# Reading a nanobody interface with HypC/HupF, swap by swap

The target, the bacterial hydrogenase assembly chaperone HypC/HupF: MCLGIPGRVVRMLDGYGGQLALVDVAGEHRKVNVGMLPEETFAEGDWVVIHMGFVVEKTDAAGAQAALEGLELMGRGRPESLGGAP

The starting binder, a nanobody of 119 residues: EVQLVESGGGLVQAGGSLRLFCAASGFTVSDYHMAWLRQAPGKRREWVALIFSDGSTNYAKSVKDRFTISRDNAKNTVSLQMNSLKPEDTAIYFCAKADPDELLLIDSWGQGTQVTVSS

The two are predicted to dock like this:
Amino acid sequence: MCLGIPGRVVRMLDGYGGQLALVDVAGEHRKVNVGMLPEETFAEGDWVVIHMGFVVEKTDAAGAQAALEGLELMGRGRPESLGGAP
Amino acid sequence: EVQLVESGGGLVQAGGSLRLFCAASGFTVSDYHMAWLRQAPGKRREWVALIFSDGSTNYAKSVKDRFTISRDNAKNTVSLQMNSLKPEDTAIYFCAKADPDELLLIDSWGQGTQVTVSS
Repeated sequence: MCLGIPGRVVRMLDGYGGQLALVDVAGEHRKVNVGMLPEETFAEGDWVVIHMGFVVEKTDAAGAQAALEGLELMGRGRPESLGGAP
Repeated sequence: EVQLVESGGGLVQAGGSLRLFCAASGFTVSDYHMAWLRQAPGKRREWVALIFSDGSTNYAKSVKDRFTISRDNAKNTVSLQMNSLKPEDTAIYFCAKADPDELLLIDSWGQGTQVTVSS
């Protein structure tokens, strides 16, 4: 399992067979693929964990905070990777 | 031209193993995210395993610890080692490519390869 970046769903995008959502990652809206979790639904405000542009987990605010804390422990860098990482 | 060709499917007893292969041409597999999908009769197509361009992997919960996705850059292939097979793994398996910039899986490129697990 890869380390993921937390984000918050803004909305699903039209087209693409329902595979893409717009997600807020550290204040930037990014397109991400949700296709790995076909049984999940995604609505505005839902929390997700993202790796390289793909949602790998649906989570909640606590899980998103844990993912963010994990990134800080590994890199200690600012969360620039949250803004641009896939 | 871009092509993905699946092979390695067959009939196997429960508890057995199979290894699937996906031969790619027209692009370099390590530049993309590569995936195995499957579709069982009467069910929606589902993700099975993904290998990201950085080499990290992710698996559907139902196959984690039983299946392993890997790639062979010298042969430009992706494979899926399937161990401890169960009847519910019966499906047509498809190889898929995702462009890291487009973040979309391209739809299946062929007929896939049938895996049938008998009890």

The site on the target combined strands and loops. It offered hydrophobic side chains, including Leu20, Met36, Leu37, Met52, Phe54 and Val56, alongside polar ones such as Lys31, Asn33 and His51. Numbering here runs sequentially along each chain and follows no antibody scheme.

All structures and binding effects below were predicted by computer, not measured in a laboratory. Each design was made from the best one so far, the parent sequence, and compared with it.

## CDR2 and the hydrophobic patch

The first swap was Leu50Trp, in the binder's CDR2. The starting nanobody had no reliable placement on the target, so Leu50 had no known partners. When binding was modelled, the swap hurt, and the pose remained uncertain. Tryptophan may have been too bulky, but there were no contacts to confirm that.

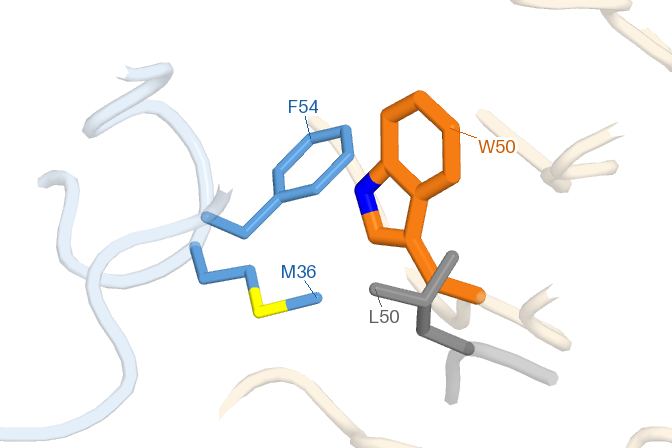
Leu50Trp is shown with the old side chain in gray, the new one in orange, and target Met36 and Phe54 in blue. Throughout, dashed lines are the polar contacts of just the one model drawn; the text counts only contacts that most of the models share.

Ser53Leu exchanged a small polar side chain, also without assignable contacts, for a larger hydrophobic one. This binder was a comparable predicted hit to the parent sequence, which stayed in place. The extra hydrophobic surface did not settle the pose.

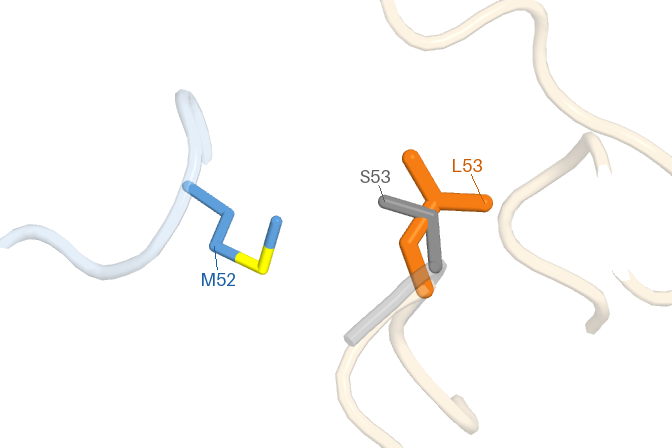
Ser53Leu is shown with target Met52.

Leu50Ile kept the size of the leucine, whose partners were still unknown, and moved its branch closer to the backbone. Predicted binding was essentially unchanged, and the swap was not kept. With neither version placed reliably, the tie said little about fit.

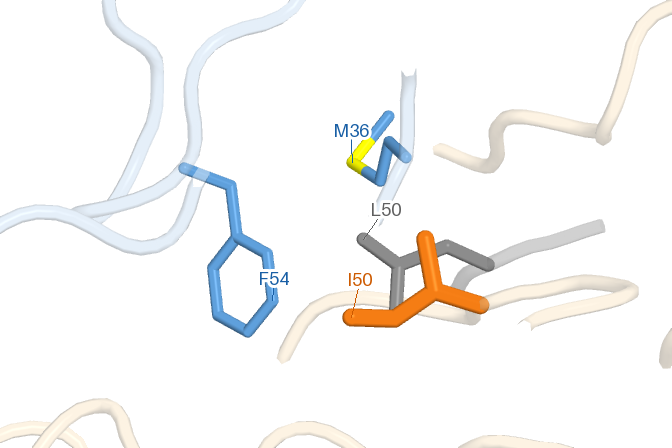
Leu50Ile appears with target Met36 and Phe54.

Phe52Trp enlarged an aromatic binder residue whose contacts were likewise undefined. The computed effect was unfavorable for binding. No dependable pose emerged, so crowding by the larger ring was only a guess.

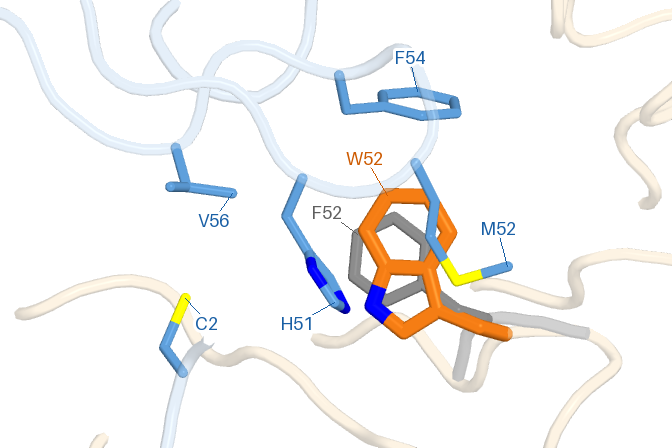
Phe52Trp is drawn with target residues including His51, Met52 and Phe54.

Asn58Met replaced a polar amide, with no established partners, by a flexible hydrophobic chain. Against the target, this made for a better predicted binder, and it became the parent sequence. The nanobody now took a well-defined pose, with its Met58 resting against target Met36, Leu37 and Val56. Methionine probably suited this cluster because it could mold to nonpolar neighbors without burying an unpaired amide.

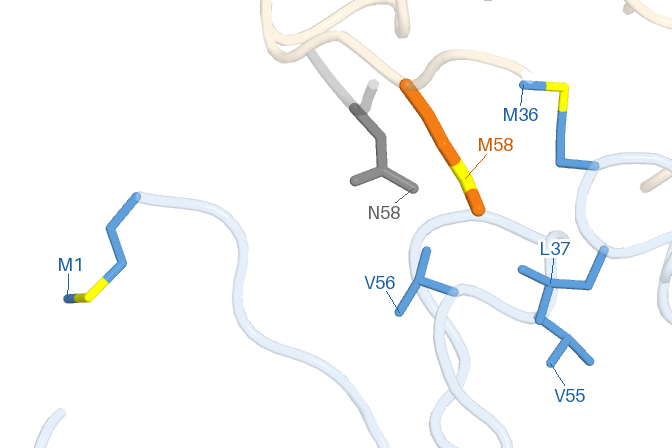
Asn58Met is shown with target residues including Met36, Leu37 and Val56.

Asp54Gly+Ser56Asn changed two CDR2 residues together. Binder Asp54 had hydrogen-bonded to target His51 and leaned on target Met52, while binder Ser56 only grazed that histidine. The computed verdict was strongly detrimental, and the binder lost its defined pose. Removal of the aspartate's hydrogen bond was a plausible cause, though this design could not separate the swaps.

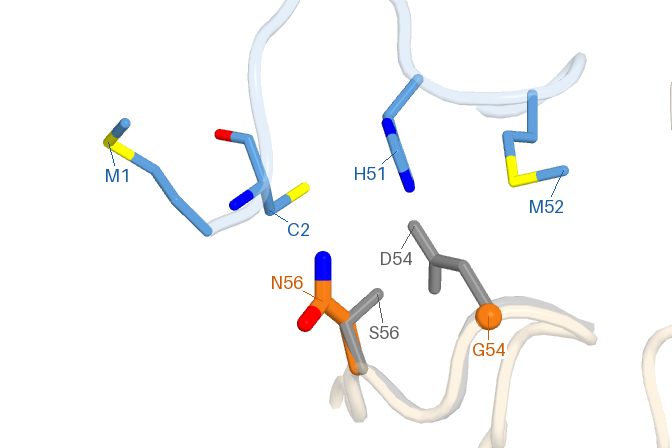
Asp54Gly+Ser56Asn is laid onto the earlier design's pose, with target residues including His51 and Met52.

Leu50Met altered a leucine that could now be seen nestling against target Met36 and Phe54. In the prediction, the swap hurt binding. Methionine reached the same partners, but the hydrogen bond from binder Asp54 to target His51 disappeared. The longer chain may have nudged CDR2 out of position.

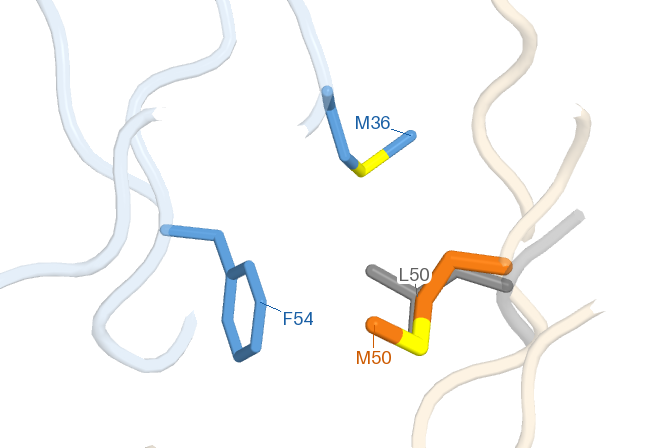
Leu50Met is drawn with target Met36 and Phe54.

Leu50Lys put a charged side chain where leucine met target Met36 and Phe54. This binder was a far weaker predicted hit than the parent sequence and could no longer be placed with confidence. Burying a charge among nonpolar groups is costly, which likely explained the drop.

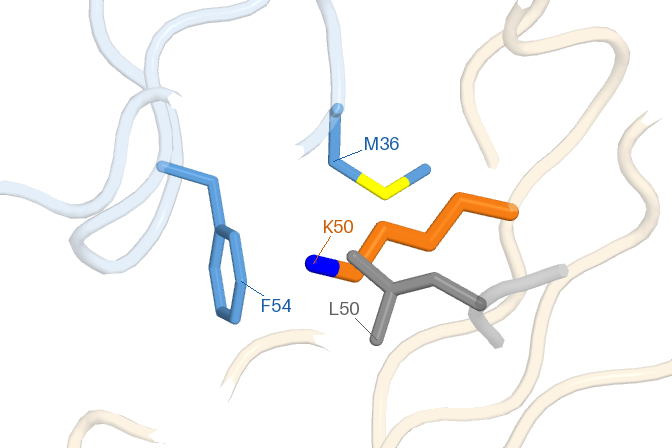
Leu50Lys appears with target Met36 and Phe54.

Ser53Thr added a methyl group to a binder serine that only brushed target Met52. Modelled binding was impaired, so serine stayed. Threonine made the same faint contact, which left the loss unexplained.

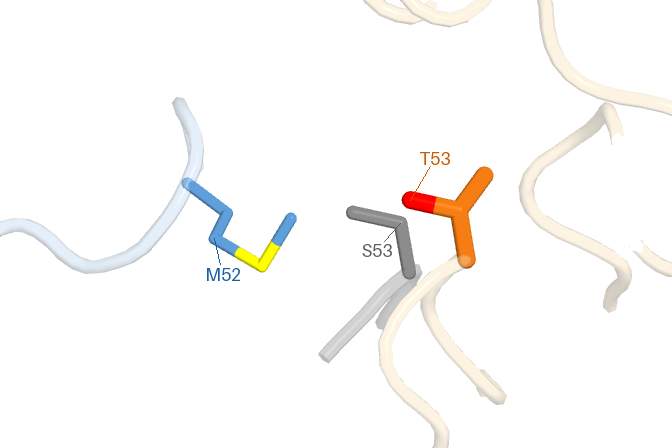
Ser53Thr is shown with target Met52.

## CDR3 and CDR2 across the site

Leu104Gly removed a CDR3 side chain that had rested on target Leu20. This made for a better binder in the prediction, and Gly104 joined Met58 in the parent sequence. The glycine's backbone hydrogen-bonded to target Asn33. Meanwhile, binder Leu105 took up contact with target Leu20, and binder Leu103 left target Gly53. Glycine's flexibility probably let the loop rearrange, gaining a polar bond while a neighbor covered the vacated surface.

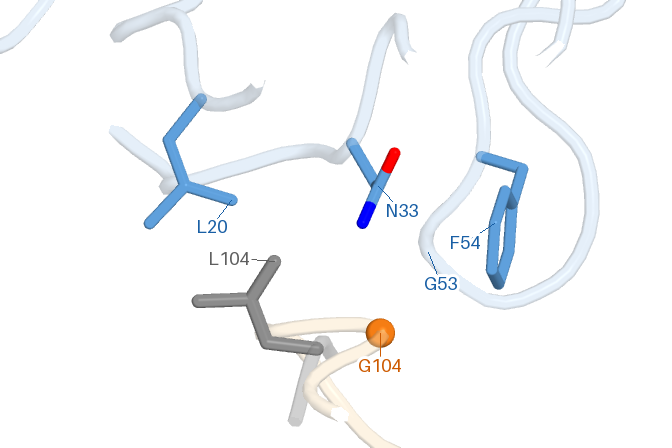
Leu104Gly is drawn with target Leu20, Asn33, Gly53 and Phe54.

Back in CDR2, Leu50Val shortened the side chain that touched target Met36 and Phe54. The result was a worse predicted binder. Valine kept the contact with Met36 but lost Phe54, suggesting that it was too short to span the pair.

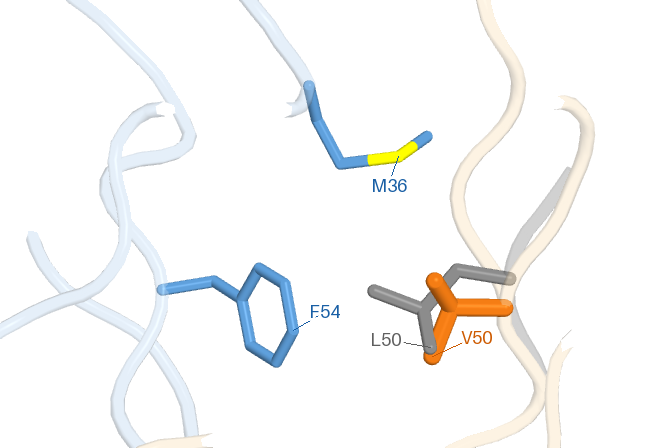
Leu50Val is shown with target Met36 and Phe54.

Asp54Tyr+Asp101Ser replaced an aspartate in each of CDR2 and CDR3. Asp54 had bonded to target His51 and touched target Met52, whereas Asp101 had no lasting partner on the target. The modelled verdict was heavily detrimental, with no trustworthy pose remaining. Suspicion fell on the bulky tyrosine displacing a hydrogen-bonding residue, but the serine could also have altered CDR3's shape.

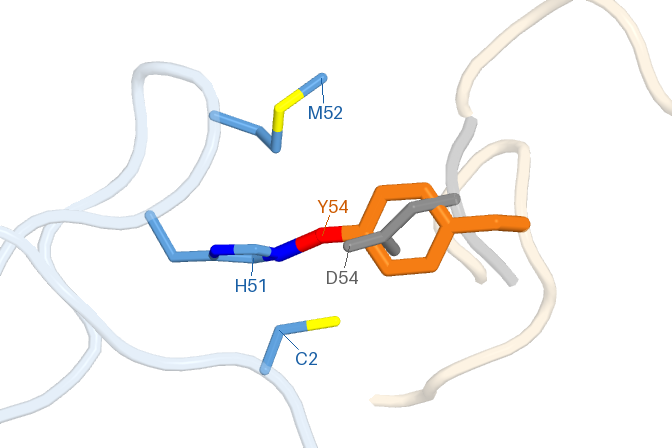
Asp54Tyr appears with target Cys2, His51 and Met52.

Leu103Ile reshaped a CDR3 side chain lying against target Lys31. It neither helped nor hurt predicted binding appreciably, and leucine was retained. Isoleucine lay against the same lysine, so this contact seemed indifferent to branching.

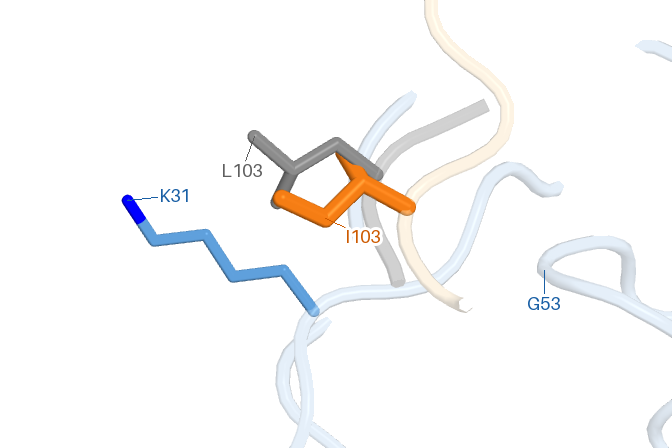
Leu103Ile is drawn with target Lys31 and Gly53.

Asp54Ala, made alone, removed the carboxylate from the binder residue that engaged target His51 and Met52. This design was a much weaker predicted hit than the parent sequence. Alanine still touched Met52, but the hydrogen bond to His51 was gone. That pointed to the polar bond as the aspartate's main contribution, consistent with both paired designs that had removed it.

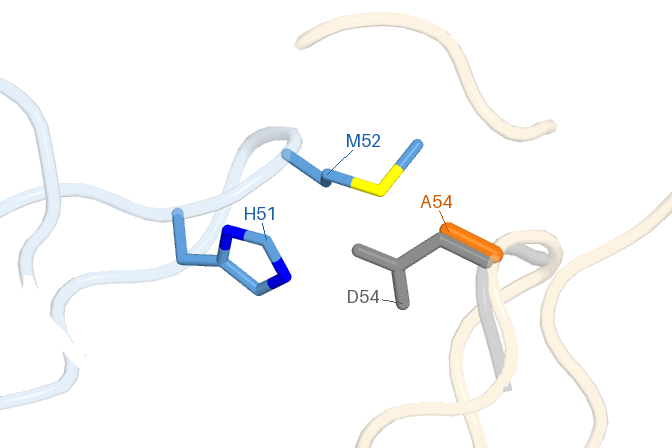
Asp54Ala is shown with target His51 and Met52.

Phe52Met replaced the binder's aromatic ring that sat against target His51, Met52 and Phe54. Computed binding was severely impaired. The new methionine touched the same residues, so the list of partners did not explain the fall. Since tryptophan had also done worse, the position may have needed the particular size and flat shape of a phenyl ring.

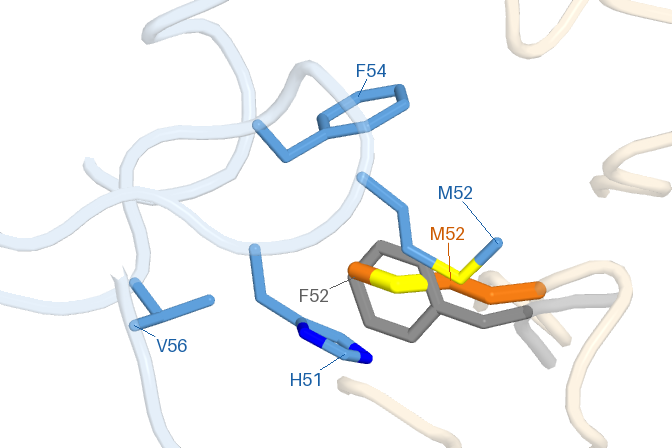
The binder's Phe52Met swap appears with target His51, Met52, Phe54 and Val56.

## Along the CDR3 loop

Glu102Asp shortened an acidic binder residue that had no persistent contact with the target. The predicted effect on binding was neutral, and glutamate stayed. Aspartate found no steady partner either, as might be expected for a conservative change outside the contact surface.

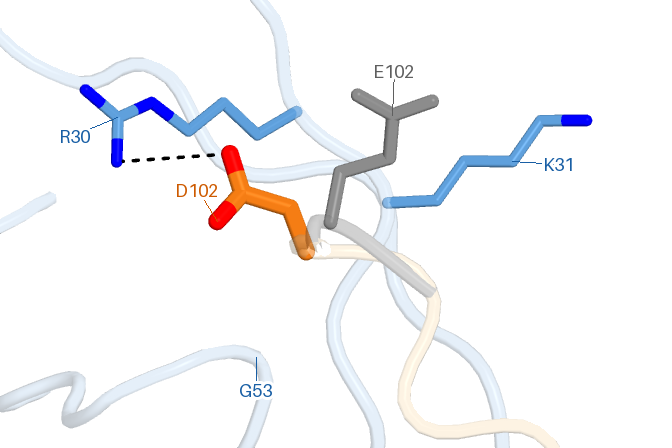
Glu102Asp is drawn with target Arg30, Lys31 and Gly53.

Ala98Val+Leu103Gly enlarged one CDR3 side chain and removed another. Ala98 had made no consistent target contact, while Leu103 had rested on target Lys31. Together, the swaps made for a better predicted binder, and both were kept.

Binder Val98 now reached target Phe54, and binder Gly103 skimmed target Leu20, Lys31, Val32, Asn33 and Gly53. Binder Leu105 gave up its contact with target Leu20. Added hydrophobic packing, a more pliable loop or both could have been responsible, as neither swap was tested alone.

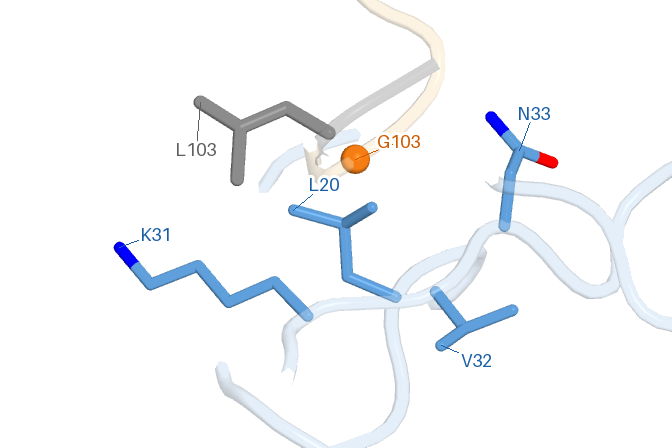
Leu103Gly is shown with target Leu20, Lys31, Val32 and Asn33.

## The whole interface

The best design overall carried Asn58Met+Ala98Val+Leu103Gly+Leu104Gly. It was predicted to bind far better than the starting nanobody, and its interface was modelled with confidence.

Its sequence: EVQLVESGGGLVQAGGSLRLFCAASGFTVSDYHMAWLRQAPGKRREWVALIFSDGSTMYAKSVKDRFTISRDNAKNTVSLQMNSLKPEDTAIYFCAKVDPDEGGLIDSWGQGTQVTVSS

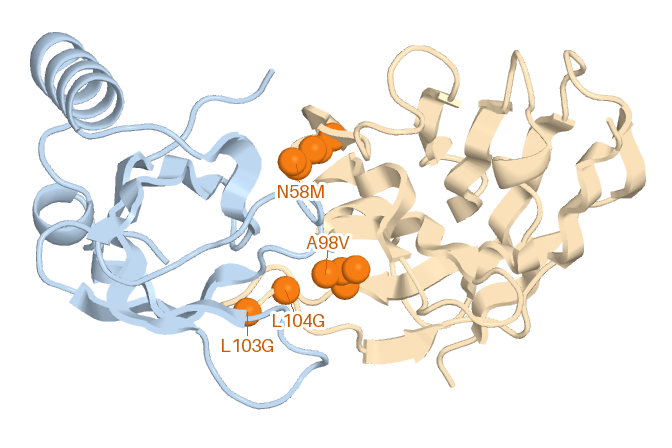
The final complex is shown with the target in pale blue, the binder in pale orange, and side chains that differ from the start as orange spheres.

The predictions favored a binder that covered the target's hydrophobic patch with well-fitted side chains. Binder Met58 lay on target Met36, Leu37 and Val56, while binder Leu50, Phe52 and Val98 gathered around target Phe54. The binder's His33 in CDR1 and Trp47 in the framework, neither of them varied, also touched that ring. They hydrogen-bonded to the target's Met52 backbone and to its Gln19, respectively.

Around this core, the favored design made specific polar contacts. Binder Asp54 and Ser56 bonded to target His51, and the backbones of binder Gly104 and Ile106 bonded to target Asn33 and Tyr16, respectively.

For a binder to this site, the predictions thus favored a flexible hydrophobic residue at 58, a leucine-sized one at 50, phenylalanine at 52, a hydrogen-bonding aspartate at 54 and glycine at 104, with valine at 98 and glycine at 103 supported only as a pair. They argued against a charge or a longer or shorter side chain at 50, tryptophan or methionine at 52, threonine at 53, and giving up the aspartate's bond to target His51.